A minibinder for a bacterial nucleotidyltransferase domain protein

The target is a bacterial polymerase beta nucleotidyltransferase domain-containing protein. Every structure and binding effect here comes from computational prediction rather than measurement.

Target sequence: MKLLSVNEREKILKDELSRIIDIIKNEYRPDKIILFGSLASGRIHEWSDVDLLIVKNTEKRPVDRIMEICRLVHPKVGIDLFVYTPAEYEILVKEKFSLIMDILSKGRVLYEKRN

Starting design: MLSPSEIREFLFFQRFKEFMYKIKKDLDDLFKKFVEDFKKNPNDGSVEKFLRSFLKFILSNPDLRKYFKEFDEETVIFFIRLRQRRILNYLLQQ

Backbone model:
């Protein structure tokens, strides 16, 4: 049994991110995908995850959206998903929820439908 | 448009997600300790010790037990399993 180096971890996370984003864009078809956390900052550790905020208009309950994406993607690394409708996203930004404001300030938009 | 019940569910789930994100730091510290111990003295004992510590942390957390009561069991287990992927990823390199 062998632990991965930081460089090996970074490559695995970046390869997995690329695969996940491709599936989400083509099959889930969200309005926006924001990368946050250590992959967005570039400060990768041996324990780093993929962290995504996704905006998608959907009638599903908040918890079911995350389960749906995980069933599509079958993530092979640790993953955090924050999935909001446009209306929910607007509420969180207007009310300045601290976690969301941090994501918006430090995150990186990876995909945004049509501008 | 969100109905009143949809807003209530949304805000409750948002609170759960923020709690899970908050304990991520504590879990990172636990995992960091495992990595340090394994690097110093790799053996099967350090993996078992970490898994026992991880399970103890989850089962003894009163806030997590609160959310376990309010969400169905499958949902809570699902979010806990998303955290375990860090361990599995490291173990894949045998």
């Amino acid at each position: 049994m062998k632990l991965l180096s930081v460089n090996e971890r970074e490559k695995i996370l970046k390869d997995e991110l690329s695969r996940i984003i491709d599936i989400i864009k083509n099959e889930y078809r969200p309005d926006k995908i924001i990368l946050f956390g250590s992959l967005a900052s570039g400060r990768i550790h041996e324990w780093s995850d993929v962290d995504l905020l996704i905006v998608k208009n959907t009638e599903k309950r908040p918890v079911d959206r995350i389960m749906e994406i995980c069933r599509l993607v079958h993530p092979k690394v640790g993953i955090d998903l924050f999935v909001y409708t446009p209306a929910e996203y607007e509420i969180l930004v207007k009310e300045k929820f601290s976690l969301i404001m941090d994501i918006l300030s430090k995150g990186r938009v990876l995909y945004e439908k049509r501008n | 448009m969100l109905s009143p019940s949809e807003i209530r569910e949304f805000l409750f789930f948002q609170r759960f997600k923020e709690f899970m994100y908050k304990i991520k730091k504590d879990l990172d510290d636990l995992f960091k300790k495992f990595v340090e111990d394994f690097k110093k003295n790799p053996n099967d004992g350090s993996v078992e010790k970490f898994l026992r510590s991880f399970l103890k942390f989850i089962l003894s957390n009163p806030d997590l037990r609160k959310y376990f009561k309010e969400f169905d069991e499958e949902t809570v287990i699902f979010f806990i399993r998303l955290r375990q992927r860090r361990i599995l990823n490291y173990l894949l390199q045998q």

The 94-residue binder sits mainly on its first and fourth helices. Along helix 1, F10 rests against target Y84, E88 and L92, and Y21 against target F36 and L99. Binder K17 forms a salt bridge with target D80, as does K24 with target D49 and D51. From helix 4, F78 and F79 cover a hydrophobic patch around target I66. Each candidate is built from and compared with the best design so far, called the parent.

1. Honestly, the F to Y swap at position 10 looks like a large step backward in predicted binding. The helix 1 phenylalanine lies against target Y84, E88 and L92, whereas the candidate cannot be placed reliably. Tyrosine adds only a hydroxyl, which suggests this spot dislikes the extra length or polarity.

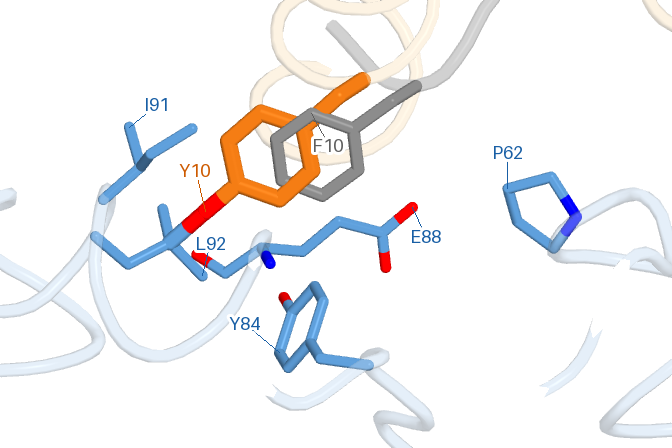
F to Y at position 10 near target Y84, E88 and L92, with the old side chain gray, the new orange and target residues blue. Here and below, any dashes link polar atoms that lie close in one sampled model; only those that persist from model to model count as bonds in the text.

2. Note on E to A at position 9, F to Y at 10 and D to P at 28: predicted binding drops sharply. Binder E9 originally touches target R61 and P62, and D28 touches target W47, but no dependable arrangement survives. The tyrosine is costly alone, and proline may also disrupt helix 1.

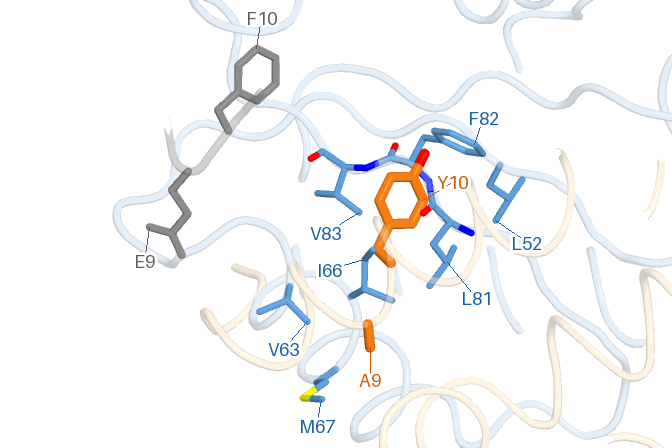
E to A at 9 and F to Y at 10, overlaid on the parent's pose, with target V63, I66 and F82.

3. With F to Y at positions 13 and 38 and R to K at 85, the binder's modelled hold is about unchanged. Y13 keeps target P62 but loses V63 and I66, while Y38 keeps target M1 but loses L3. K85 gives up arginine's hydrogen bond to the target P75 backbone, and salt bridges to target D80 and E46 disappear elsewhere. The contacts do not explain why this costs so little. The parent stays.

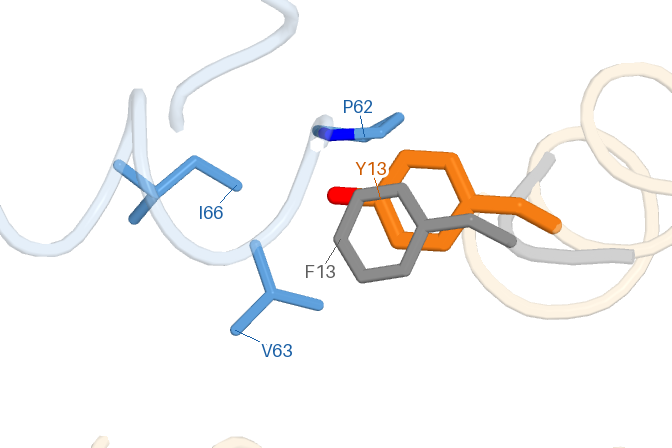
F to Y at 13 beside target P62, V63 and I66.

4. The verdict on F to M at position 13, Y to F at 21 and L to M at 82 is reduced predicted binding. In the parent, F13 covers target P62, V63 and I66, Y21 meets target F36 and L99, and L82 only grazes the target. The candidate's placement is uncertain, and no single swap can be blamed.

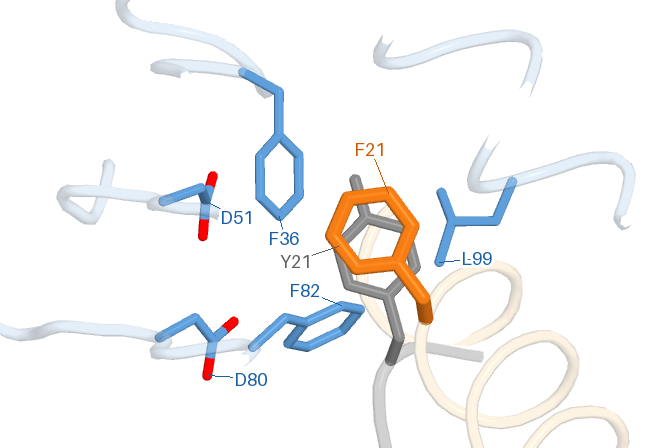
Y to F at 21 among target F36, D51, D80, F82 and L99.

5. N to D at position 89: computed binding holds steady versus the parent, which is kept. Asparagine only brushes target R9, K76 and V77. Aspartate settles against V77 without forming a salt bridge to either basic neighbour, so its charge apparently adds little.

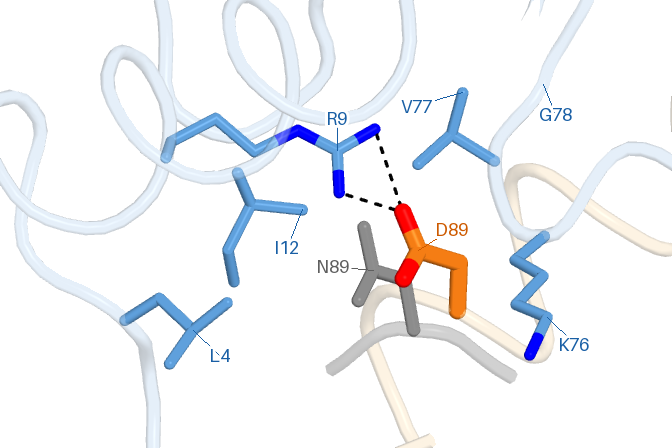
N to D at 89 near target R9, K76 and V77.

6. The candidate with E to I at position 18, D to L at 28 and R to H at 83 looks like a step backward in the prediction. The original residues contact target L99, W47 and D80 respectively, but the new contacts are unresolved. Histidine, shorter and mostly neutral, is unlikely to preserve arginine's salt bridge, though any of these swaps could be responsible.

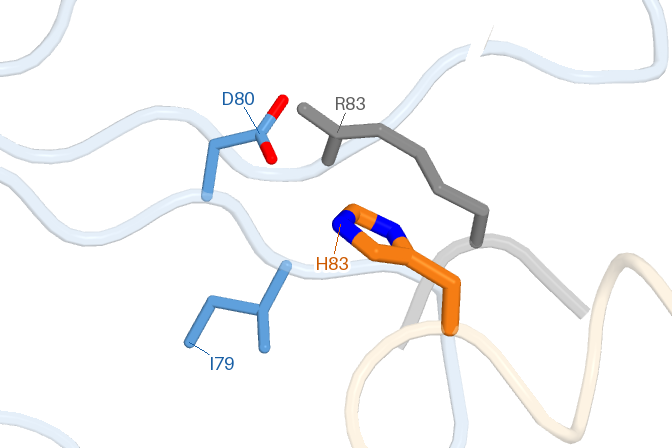
R to H at 83 beside target I79 and D80.

7. Note on K to R at position 17: predicted binding rises sharply. Arginine keeps lysine's salt bridge to target D80, hydrogen bond to the L81 backbone and packing against F82, but leaves I66. The binder shifts, bringing its F78 onto target V63 while its E9, F13 and D28 lose some packing. Arginine's broad, flat guanidinium group may span the acid and backbone more comfortably, although the contacts alone do not explain so large a gain. This becomes the parent.

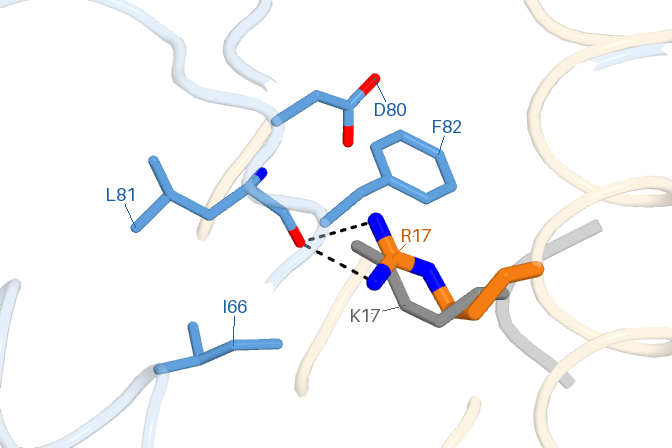
K to R at 17 with target I66, D80, L81 and F82.

8. With F to H at position 10, Q to L at 14 and Y to M at 21, the modelled hold loosens greatly. No trustworthy pose emerges. Leucine cannot reproduce binder Q14's hydrogen bond to target Y84, histidine brings polarity toward target L92, and methionine removes the ring lying against target F36, F82 and L99. Each could contribute.

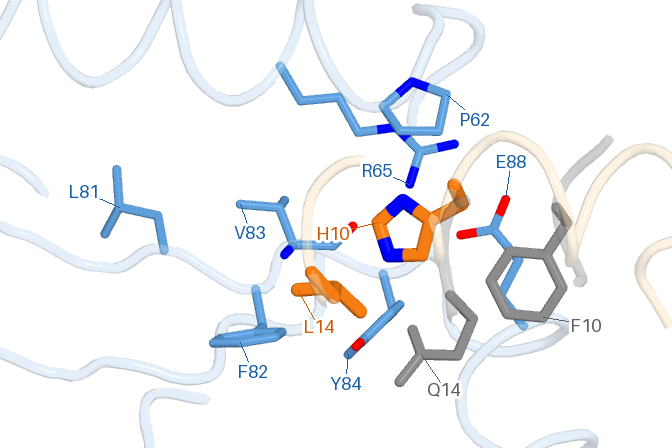
F to H at 10 and Q to L at 14, overlaid on the parent's pose, with target F82, Y84 and E88.

9. The verdict on L to M at position 2 is essentially unchanged predicted binding. The loop leucine skims target E88 and I91, and methionine rests more fully on E88. That peripheral contact seems to matter little, and the parent stays.

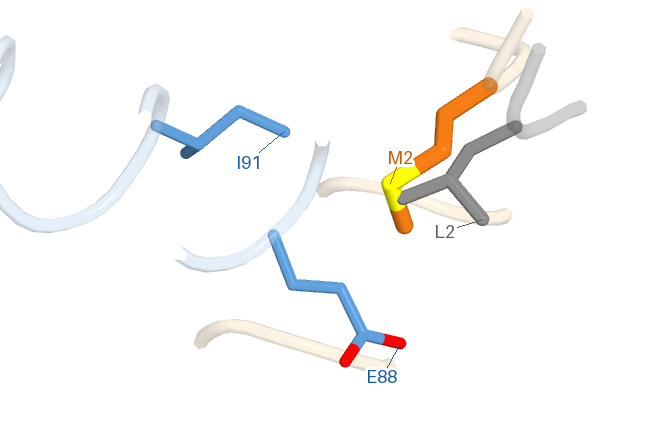
L to M at 2 beside target E88 and I91.

10. R to M at position 17, I to S at 77 and F to M at 79: computed binding deteriorates. M17 lies against target I66 and F82 but loses the D80 salt bridge and L81 hydrogen bond. Binder position 77 has no lasting contact either way, and 79 still meets target I66. The lost polar bonds are the likeliest cause, though this candidate does not isolate them.

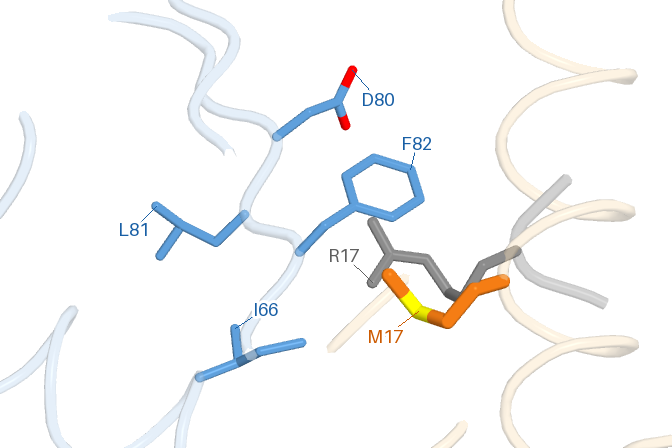
R to M at 17 with target I66, D80, L81 and F82.

11. Honestly, E to Q at position 18, Y to F at 21 and F to L at 79 together look like a major predicted setback. In the parent, E18 leans on target F97 and L99, Y21 on target F36, F82 and L99, and F79 on target I66. These seemingly conservative swaps remove a charge, a hydroxyl and a ring, and without a reliable pose the cause stays open.

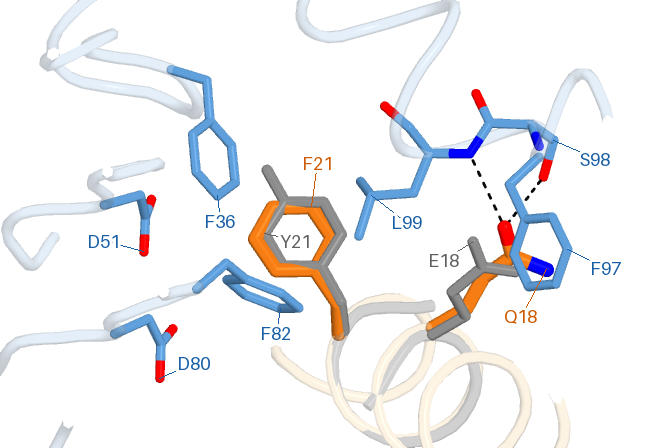
E to Q at 18 and Y to F at 21 near target F36, F82, F97 and L99.

12. Note on F to L at position 10, D to N at 28 and R to L at 83: predicted binding goes up. L10 keeps target Y84, E88 and L92 and adds I91, against which binder L2 and I7 now also pack. N28 picks up target W47, while L83 gives up the parent's salt bridge to target D49. The smaller leucine at 10 may let helix 1 nestle closer, but the credit belongs to the set, which is carried forward.

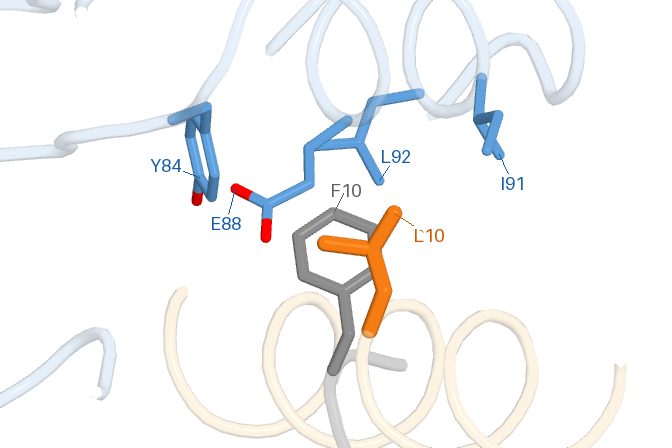
F to L at 10 among target Y84, E88, I91 and L92.

13. With I to Y at position 7, E to P at 18 and F to I at 79, the modelled hold becomes far looser. The parent's I7 touches target I91, its F79 covers target V63 and I66, and its E18 hydrogen-bonds to the target L99 backbone. The candidate finds no convincing placement. Proline cannot supply that bond and may kink helix 1, making it a plausible suspect.

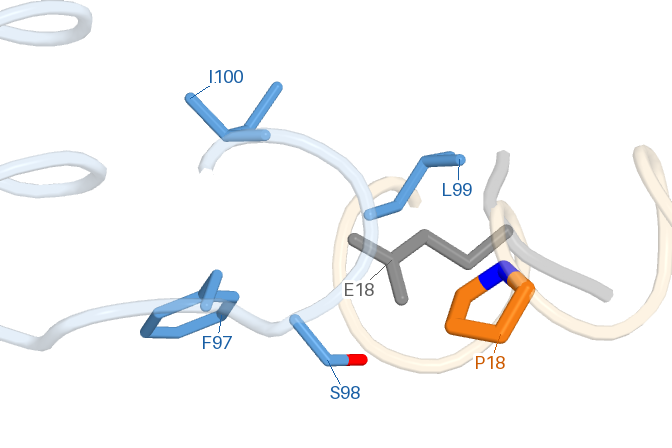
E to P at 18 beside target F97, S98, L99 and I100.

14. The verdict on E to K at position 18, Y to L at 21 and F to I at 38 is greatly reduced predicted binding. The swaps reverse a charge beside the target L99 backbone and withdraw aromatic rings from target F36 and F82 and from target M1 and L3. Any could matter, and the new pose is too uncertain to tell.

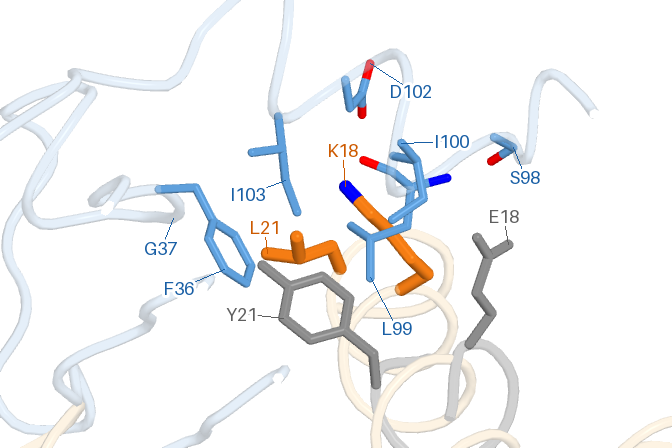
E to K at 18 and Y to L at 21, overlaid on the parent's pose, with target F36, L99 and I100.

15. Y to W at position 21, N to A at 89 and L to K at 92: computed binding improves over the parent. W21 keeps target F36, F82 and L99 and extends to D51 and D80. A89 still touches target V77 but loses the hydrogen bond to its backbone and the contact with K76. Binder position 92 makes no steady contact before or after. Tryptophan's wider ring plausibly helps, though it is not tested alone. This becomes the parent.

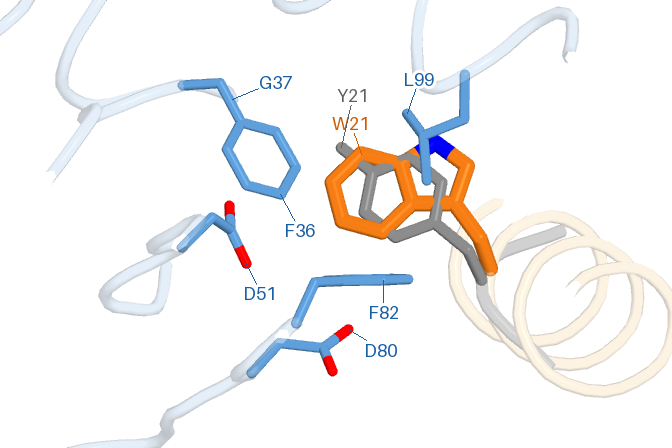
Y to W at 21 among target F36, D51, D80, F82 and L99.

16. The Q to N swap at position 93 looks like a wash for predicted binding. The shorter amide keeps its hydrogen bond to the target K76 backbone and trades another, to target R9, for packing against I12. The exchange appears roughly even, and the parent stays.

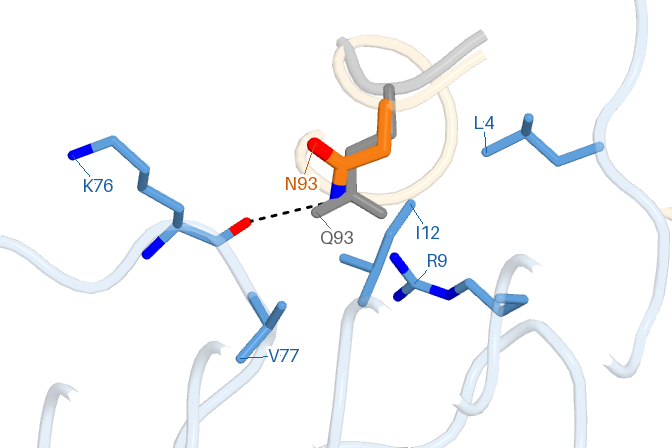
Q to N at 93 near target R9, I12 and K76.

The best design is candidate 15, predicted to bind far better than the start, with a confidently modelled interface. It carries the new residues L10, R17, W21, N28, L83, A89 and K92.

Final design: MLSPSEIRELLFFQRFREFMWKIKKDLNDLFKKFVEDFKKNPNDGSVEKFLRSFLKFILSNPDLRKYFKEFDEETVIFFIRLLQRRILAYLKQQ

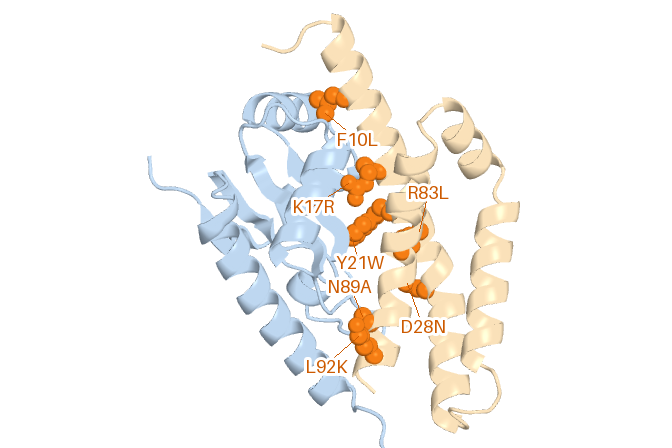
The final complex, with the target pale blue, the binder pale orange and side chains that differ from the start as orange spheres.

The predictions favor an interface anchored along binder helix 1. The clearest preference is arginine at 17, engaging target D80 and the L81 backbone. Grouped swaps also support a compact hydrophobe at 10, against target I91 and L92, and a broad aromatic at 21, across target F36, F82 and L99. The best design retains Q14 and E18 for hydrogen bonds, K24 for the target's aspartate cluster, and F78 and F79 for the patch around target V63 and I66.

The predictions disfavor tyrosine at 10 and, on evidence from combinations only, helix 1 prolines, an uncharged residue at 17, replacements for E18 and anything smaller than tyrosine at 21. Conservative swaps at binder positions 2, 89 and 93 are expected to change little.